Reshaping a nanobody against a BrnT family toxin

The target was a BrnT family toxin from Sphingomonas, or possibly one domain of it. Its binding site spanned several β-strands, part of a helix and nearby loops, offering hydrophobic side chains, accessible backbone and acidic groups.

Target sequence: MEIEFDPAKRLLTLTDRRLDFLDAPRLFESRSLTVVDDRIDYGEERFVSYGFIDAIAIALVWTDREGVMRIISMRKMHIEEIQYVGLD

Starting nanobody: QVQLVESGGGLVQAGGSLRLSCAASGSIFRIIPMGWYRQAPGKQREVVATSANSGTTYYADSVKGRFTISRDNDKNTVDLQMNNLKPEDTADYYCRALILLSSGKLTAYWGQGTQVTVSS

Here is the predicted structure of the unmutated complex.
């Protein structure tokens, strides 16, 4: 799966959250749920995927740009979010 | 081996309706988003509508209120009901899905396309 991202944002996320955008495809290897992100009209389809990477609960924001997954943000889910989306 | 097969295209007068259907088959573990893109001659391919595996949907502004996407996760199908068709809807329509295979491979698949022509 081909991915792209802002390199500066990848570095900040790795440094500040210890999460690497390069790991994003691994979220889909286990139980996950994807929703369309409709909070704002972005002019493009945007998704939030909730899942696990190495047993860490992750929320991933991404978009599909002509067959390339563009990673917008990646963070750990709060316990309340895990309960809300019903992954366990 | 995964295959997406579209059907339902054709010629229709402006103001008319068509229903497109797409079926995915093969060694599929999970389909993540599944939806419809289109490409008019000389233009870039654009998203029309998408359904995520949660059931949430996206629509391009140009089709909101006229097109309705529906998805059946048990049959691995996605349909596009197109109402109040306009000549600018004329395009090749493509099914697209991001699919996790039973082998564990995650990749995007395209159908072969179905032509929609809307005459005035």
């Amino acid at each position: 799966m081909e991915i792209e991202f802002d390199p500066a944002k990848r570095l900040l996320t790795l440094t500040d959250r210890r999460l690497d955008f390069l790991d994003a495809p691994r979220l889909f290897e286990s139980r996950s749920l994807t929703v369309v992100d409709d909070r704002i009209d972005y002019g493009e389809e945007r998704f939030v995927s909730y899942g696990f990477i190495d047993a860490i609960a992750i929320a991933l924001v991404w978009t599909d740009r002509e067959g390339v997954m563009r990673i917008i943000s990646m963070r750990k889910m709060h316990i309340e979010e895990i309960q809300y989306v019903g992954l366990d | 081996q995964v295959q997406l097969v579209e059907s339902g295209g054709g010629l229709v007068q402006a103001g008319g309706s068509l229903r497109l259907s797409c079926a995915a088959s093969g060694s599929i573990f999970r389909i993540i988003p599944m939806g419809w893109y289109r490409q008019a001659p000389g233009k870039q391919r654009e998203v029309v509508a998408t359904s995520a595996n949660s059931g949430t949907t996206y629509y391009a502004d140009s089709v909101k209120g006229r097109f309705t996407i529906s998805r059946d996760n048990d049959k691995n199908t996605v349909d596009l009901q197109m109402n109040n068709l306009k000549p600018e809807d004329t395009a090749d329509y493509y099914c697209r899905a991001l699919i996790l295979l039973s082998s564990g491979k995650l990749t995007a698949y395209w159908g072969q396309g179905t032509q929609v022509t809307v005459s005035s």

None of these binders was made or assayed; all structures and binding effects were predicted. Residues are numbered sequentially along each chain.

In the starting model, the binder's CDR1 loop lay against target Phe28, Phe47 and Trp62, CDR2 followed the target strand from Leu33 to Val36, and CDR3 reached target Met1, Phe28, Trp62 and Asp64. Each mutant of the binder was compared with its parent, the best design up to that point.

Predicted binding for Ile32Val+Pro33Arg was far weaker than for the parent. Binder Ile32 had rested on target Phe28 and Thr34, and binder Pro33 on target Phe47 and Trp62. The mutant could not be placed reliably. A long, charged arginine may have suited that aromatic patch poorly, although the shortening at position 32 could also have mattered.

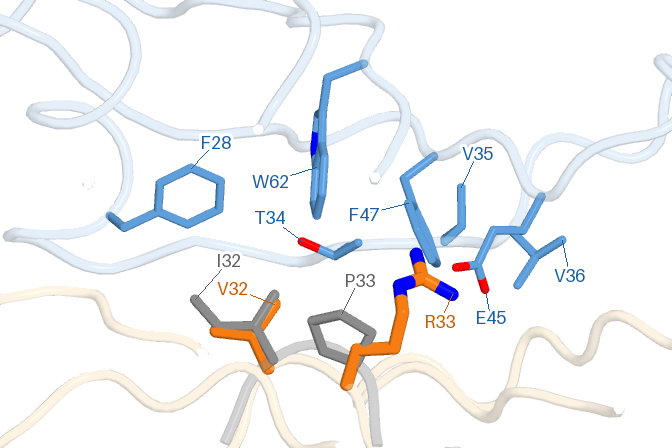
Ile32Val+Pro33Arg overlaid on the parent's pose, with old side chains in gray, new ones in orange and target residues, including Phe28, Phe47 and Trp62, in blue. Each close-up shows one of several predicted models, with close polar atoms joined by dashes; some don't hold up in repeat predictions, and the text doesn't count them.

Introducing Arg30Val+Asn53Leu gave a steep decline in modelled binding. Binder Arg30 had hydrogen-bonded to the backbone of target Phe28 and Ser30, and binder Asn53 to that of target Thr34. Neither new side chain can form hydrogen bonds, but without a dependable structure it was unclear which change mattered.

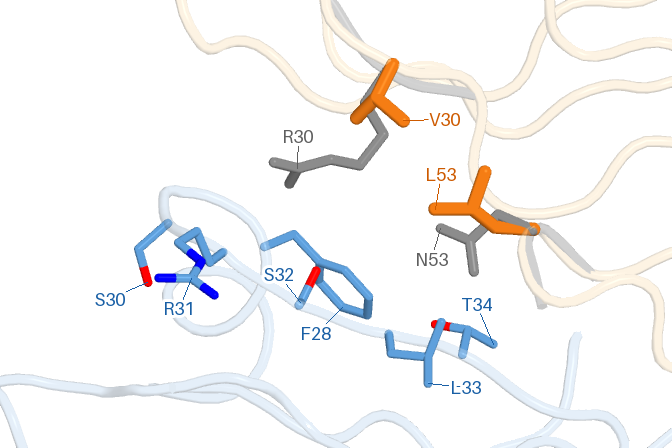
Arg30Val+Asn53Leu on the parent's pose, near target Phe28, Ser30 and Thr34.

For Ala52Asn+Thr56Trp, the computed binding outlook was strongly negative. Binder Ala52 had nestled against target Thr34, Val35 and Phe47, while binder Thr56 touched target Val35 and Val36 and hydrogen-bonded to the latter's backbone. No convincing complex emerged, perhaps because larger side chains held CDR2 away from the strand.

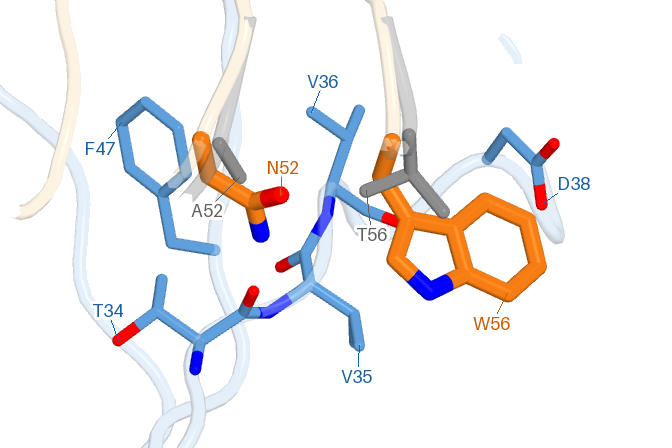
Ala52Asn+Thr56Trp on the parent's pose, beside target Thr34, Val35 and Val36.

Relative to the parent, Ser54Asp+Leu98Ile greatly weakened the predicted association. Binder Ser54 had contacted target Leu33 and Val35 and hydrogen-bonded to the backbone of target Thr34; binder Leu98 had lain on target Met1 and Trp62. The mutant's placement was uncertain. Burying a charged aspartate against the strand was one plausible cost.

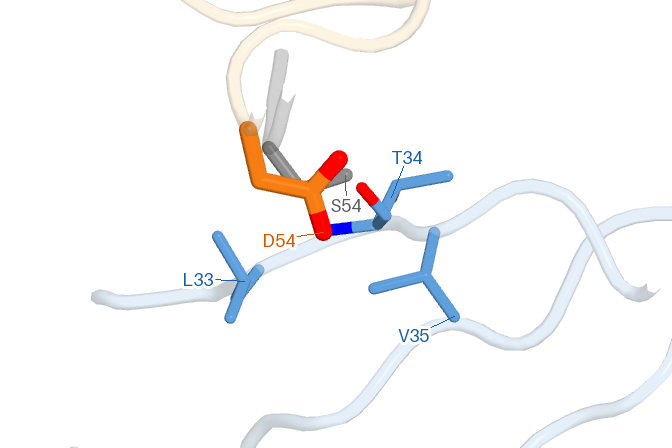
Ser54Asp on the parent's pose, with target Leu33, Thr34 and Val35.

Introducing Leu98Ile+Leu100Phe raised the expected affinity substantially. Binder Ile98 still met target Met1 and Trp62 and added Asp64. Binder Leu100 had only grazed target Phe28, whereas phenylalanine settled against both Phe28 and Glu29, its broad ring probably covering the helix better. The presence of Leu98Ile here also cast suspicion on Ser54Asp in the previous mutant. Both new residues were carried forward.

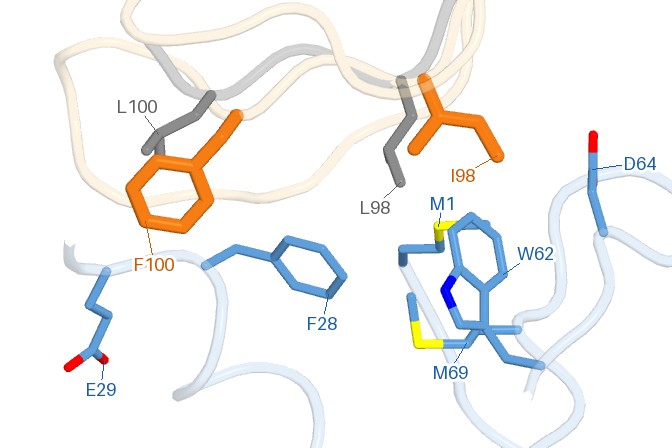
Leu98Ile+Leu100Phe among target Met1, Phe28, Glu29, Trp62 and Asp64.

In the model, binding after Arg30Pro+Tyr58Asp moved sharply downward from the new parent. The mutations removed the arginine that bonded to target backbone and the tyrosine that leaned on target Val36, Glu44 and Glu45, leaving no trustworthy arrangement. Aspartate may have been repelled by those glutamates, and proline may have distorted CDR1.

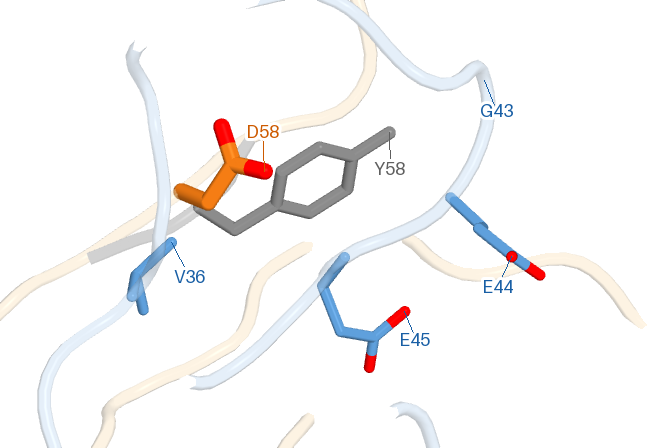
Tyr58Asp on the parent's pose, near target Val36, Glu44 and Glu45.

Predicted binding strength for Ser54Val+Leu106Phe was much lower than for the parent. Binder Leu106 had paired its backbone with target Met1 and rested against both Met1 and Phe28. Phenylalanine may have been too bulky there, while valine lacked the hydroxyl with which binder Ser54 could bond to target Thr34. The complex was too uncertain to distinguish these explanations.

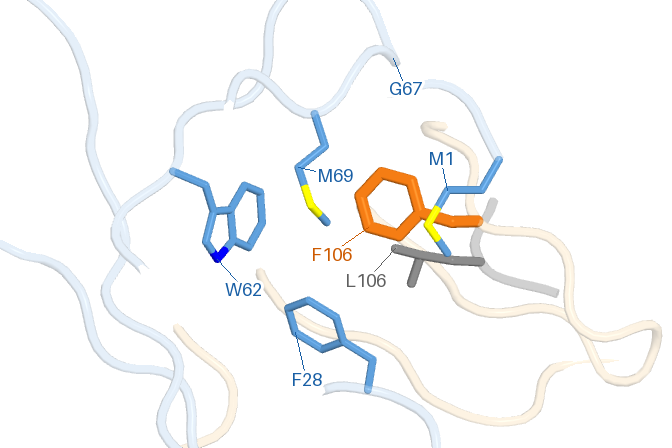
Leu106Phe with target Met1, Phe28, Trp62 and Met69.

Introducing Thr56Ser+Thr107Glu brought an improvement in computed binding. Binder Ser56 gave up packing against target Val36 but kept the hydrogen bond to its backbone, suggesting that the hydroxyl mattered more than threonine's methyl group. Binder Glu107 hydrogen-bonded to the backbone of target Met1, a residue that threonine had merely brushed. Packing shifted elsewhere too, with binder Ala108 meeting target Met1 and binder Tyr37 replacing Tyr58 against target Glu45. Neither mutation could be credited alone, and both entered the parent.

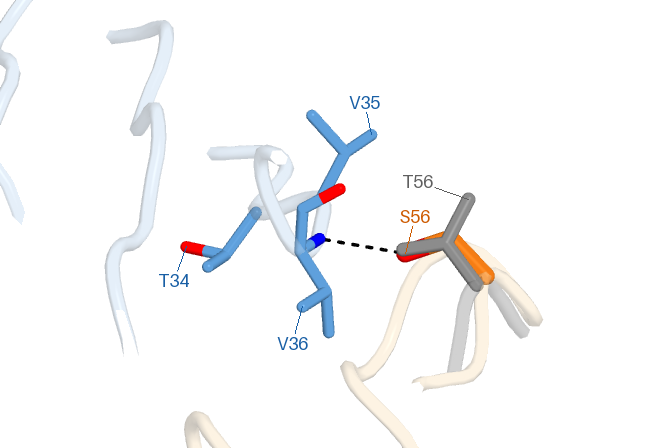
Thr56Ser beside target Thr34, Val35 and Val36.

The predicted outlook for Ile98Trp+Ala108Met was decidedly poor. Binder Trp98 retained isoleucine's partners, added target Gly67, Val68 and Met69, and hydrogen-bonded to target Asp64. Binder Met108, however, touched target Gly67 instead of Met1, and binder Leu106 lost its backbone bond to that methionine. The extra bulk may have displaced CDR3, at a cost that new contacts could not repay.

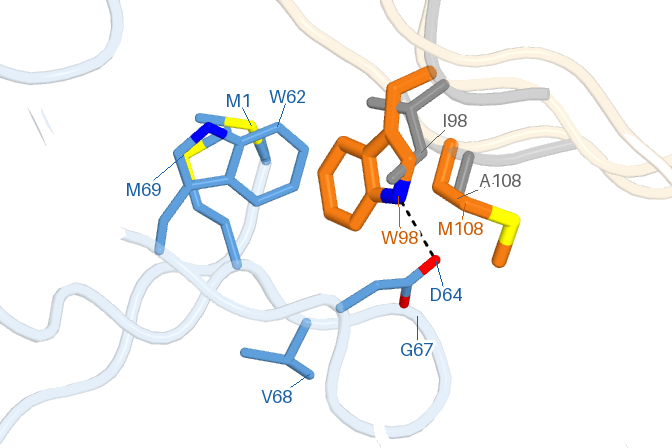
Ile98Trp+Ala108Met among target Met1, Trp62, Asp64 and Gly67.

Compared with the parent, Ile32Phe+Ala108Tyr markedly weakened the modelled association. Binder Tyr108 reached beyond target Met1 to Asp64, Gly67 and Val68, hydrogen-bonding to the aspartate, but binder Ile98 lost touch with target Met1. Binder Phe32 kept contact with target Phe28 but not Thr34. Either ring could have pushed its neighbours out of a closer fit.

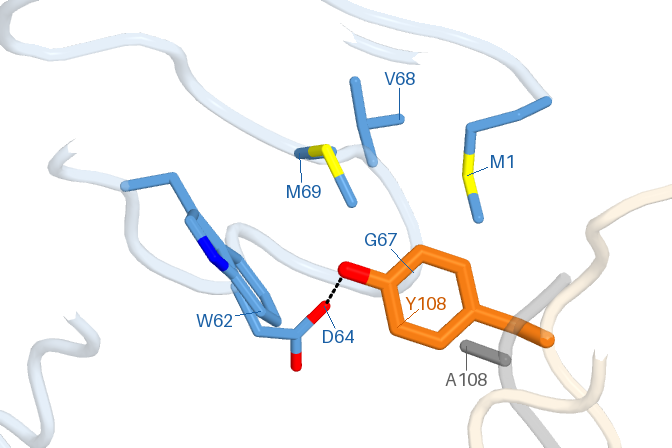
Ala108Tyr with target Met1, Asp64, Gly67 and Val68.

Introducing Ile32His+Ser54Arg greatly lowered the expected affinity. Binder His32 stayed on target Phe28 and Thr34, hydrogen-bonded to the latter and also reached target Ser32. Binder Arg54 still touched target Leu33, but serine's hydrogen bonds to target Thr34 vanished, including the one between backbones. Disrupted strand pairing was a likely cause, though burying a polar histidine may have contributed.

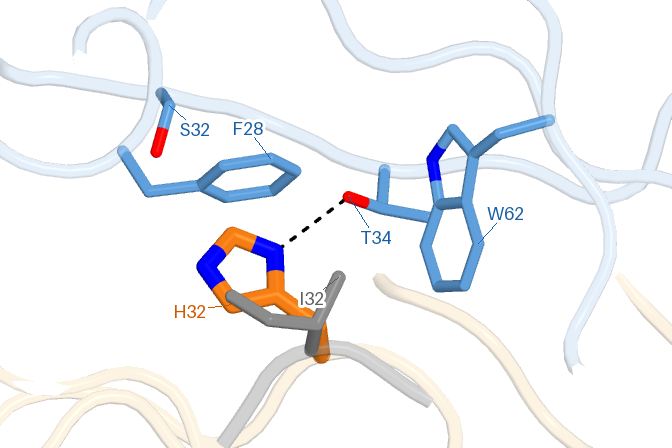
Ile32His beside target Phe28, Ser32, Thr34 and Trp62.

According to the model, Ala52Leu+Thr57Leu moved binding far downward. Binder Leu52 added target Val36 and Phe47 to alanine's contacts, and position 57, previously without a steady partner, just reached target Val36. Meanwhile, binder Tyr37 lost both its hydrogen bond and its packing with target Glu45. The leucine at 52 may have acted as a wedge, lifting the framework away.

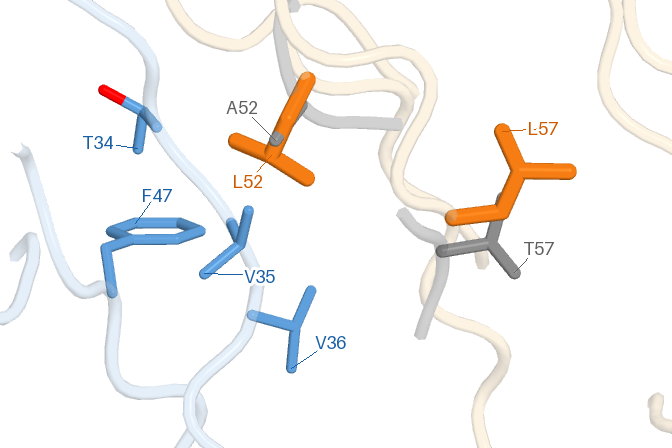
Ala52Leu+Thr57Leu with target Thr34, Val35, Val36 and Phe47.

Computed binding for Ile32Ala+Pro33Ser fell far below the parent's. Binder Ile32 had covered target Phe28 and Thr34, and binder Pro33 had covered target Phe47. The mutant found no well-defined position, plausibly because alanine and serine offered too little hydrophobic surface to the aromatic rings.

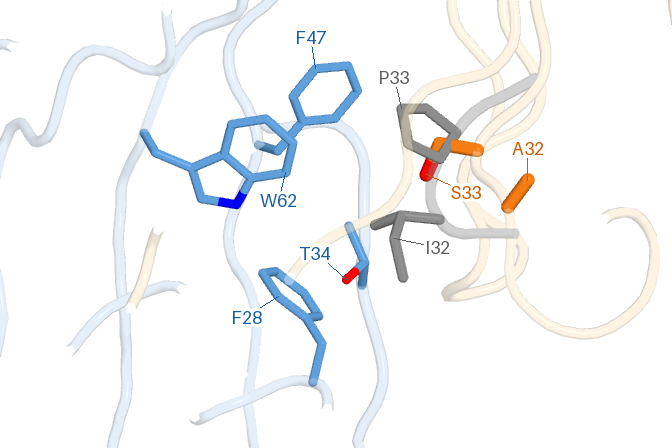
Ile32Ala+Pro33Ser on the parent's pose, near target Phe28, Thr34 and Phe47.

Introducing Arg96Lys+Phe100His produced a large decline in predicted binding. Binder Lys96 preserved the salt bridge to target Asp64, but binder His100 scarcely reached target Phe28 and lost Glu29. Binder Arg30 and Ile32 also let go of target Phe28. This suggested that the helix needed a hydrophobic partner, although a cost from lysine could not be excluded.

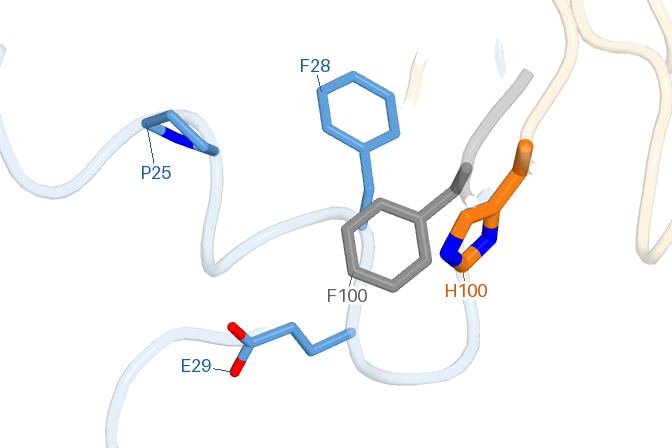
Phe100His beside target Pro25, Phe28 and Glu29.

For Tyr58Trp+Arg96Asn, the modelled outlook was very unfavorable. Short, neutral asparagine could not reproduce the salt bridge from binder Arg96 to target Asp64, and tryptophan put a larger ring where binder Tyr58 had met target Val36. Either might explain why no reliable complex was obtained.

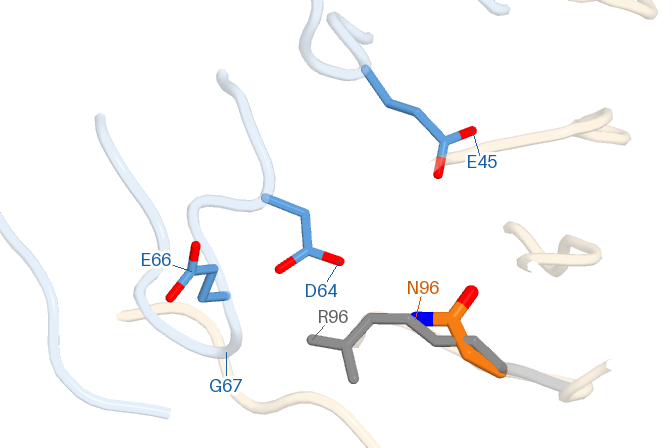
Arg96Asn on the parent's pose, near target Glu45, Asp64 and Glu66.

Relative to the parent, Phe29Ser+Arg30Ile strengthened the predicted association. Binder Phe29 had only skimmed target Phe28 and Glu29, and serine made no lasting contact. Binder Ile30 exchanged arginine's hydrogen bonds to target backbone for glancing contact with target Phe28 and Ser32. The contacts did not explain the gain, but those hydrogen bonds were evidently dispensable here. Both mutations were kept.

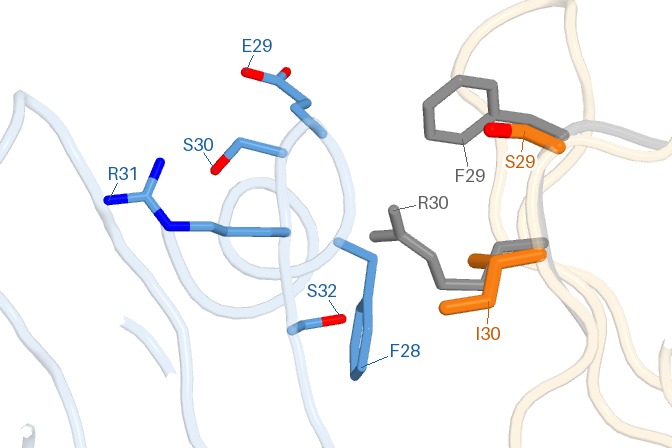
Phe29Ser+Arg30Ile with target Phe28, Glu29, Ser30 and Ser32.

Introducing Ser56Gln+Leu106Arg sharply reduced the expected affinity. Binder Ser56 had touched target Val35 and bonded to the backbone of target Val36, while binder Leu106 had sat among target Met1, Phe28 and Met69. The mutant's binding mode was unresolved. Glutamine was perhaps too long for the strand, and arginine too polar for the hydrophobic cluster.

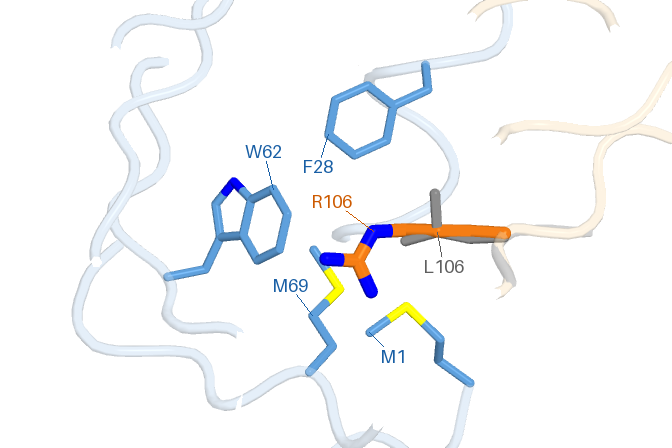
Leu106Arg on the parent's pose, among target Met1, Phe28 and Met69.

The best design overall therefore carried Phe29Ser+Arg30Ile+Thr56Ser+Leu98Ile+Leu100Phe+Thr107Glu. It was predicted to bind far better than the starting nanobody, and its interface was modelled with confidence.

Final sequence: QVQLVESGGGLVQAGGSLRLSCAASGSISIIIPMGWYRQAPGKQREVVATSANSGSTYYADSVKGRFTISRDNDKNTVDLQMNNLKPEDTADYYCRAIIFLSSGKLEAYWGQGTQVTVSS

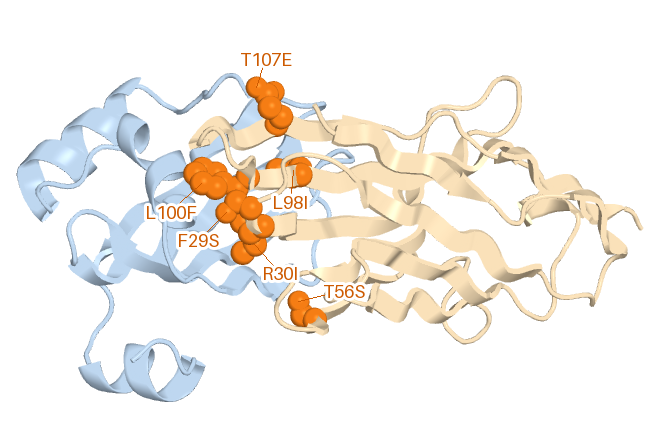
The final complex, with the target in pale blue, the binder in pale orange and side chains that differ from the start as orange spheres.

Because the mutations came in pairs, preferences at single positions remained inferences. Along the target strand from Leu33 to Val36, the predictions favored a compact CDR2: a small Ala52, with Asn53, Ser54 and Ser56 hydrogen-bonding to target backbone. Over the target's aromatic and methionine side chains, they favored closely fitted hydrophobic residues, namely binder Ile32, Pro33, Ile98 and Leu106, with Phe100 against the helix. Polar anchors completed the interface: binder Tyr37 and Thr50 to target Glu45, binder Arg96 to target Asp64, and binder Leu106 and Glu107 to the backbone of target Met1.

Binder positions 29 and 30 had room for change, but the predictions disfavored mutants with larger residues at 52, 54, 56 or 108, tryptophan at 98, histidine at 100, or replacements for Ile32, Pro33, Asn53, Tyr58, Arg96 or Leu106. Bulky side chains often gained contacts while established ones nearby were lost. What the models favored was small residues along the strand, snug hydrophobic cover over the aromatic patch, and undisturbed backbone pairing with target Thr34 and Met1.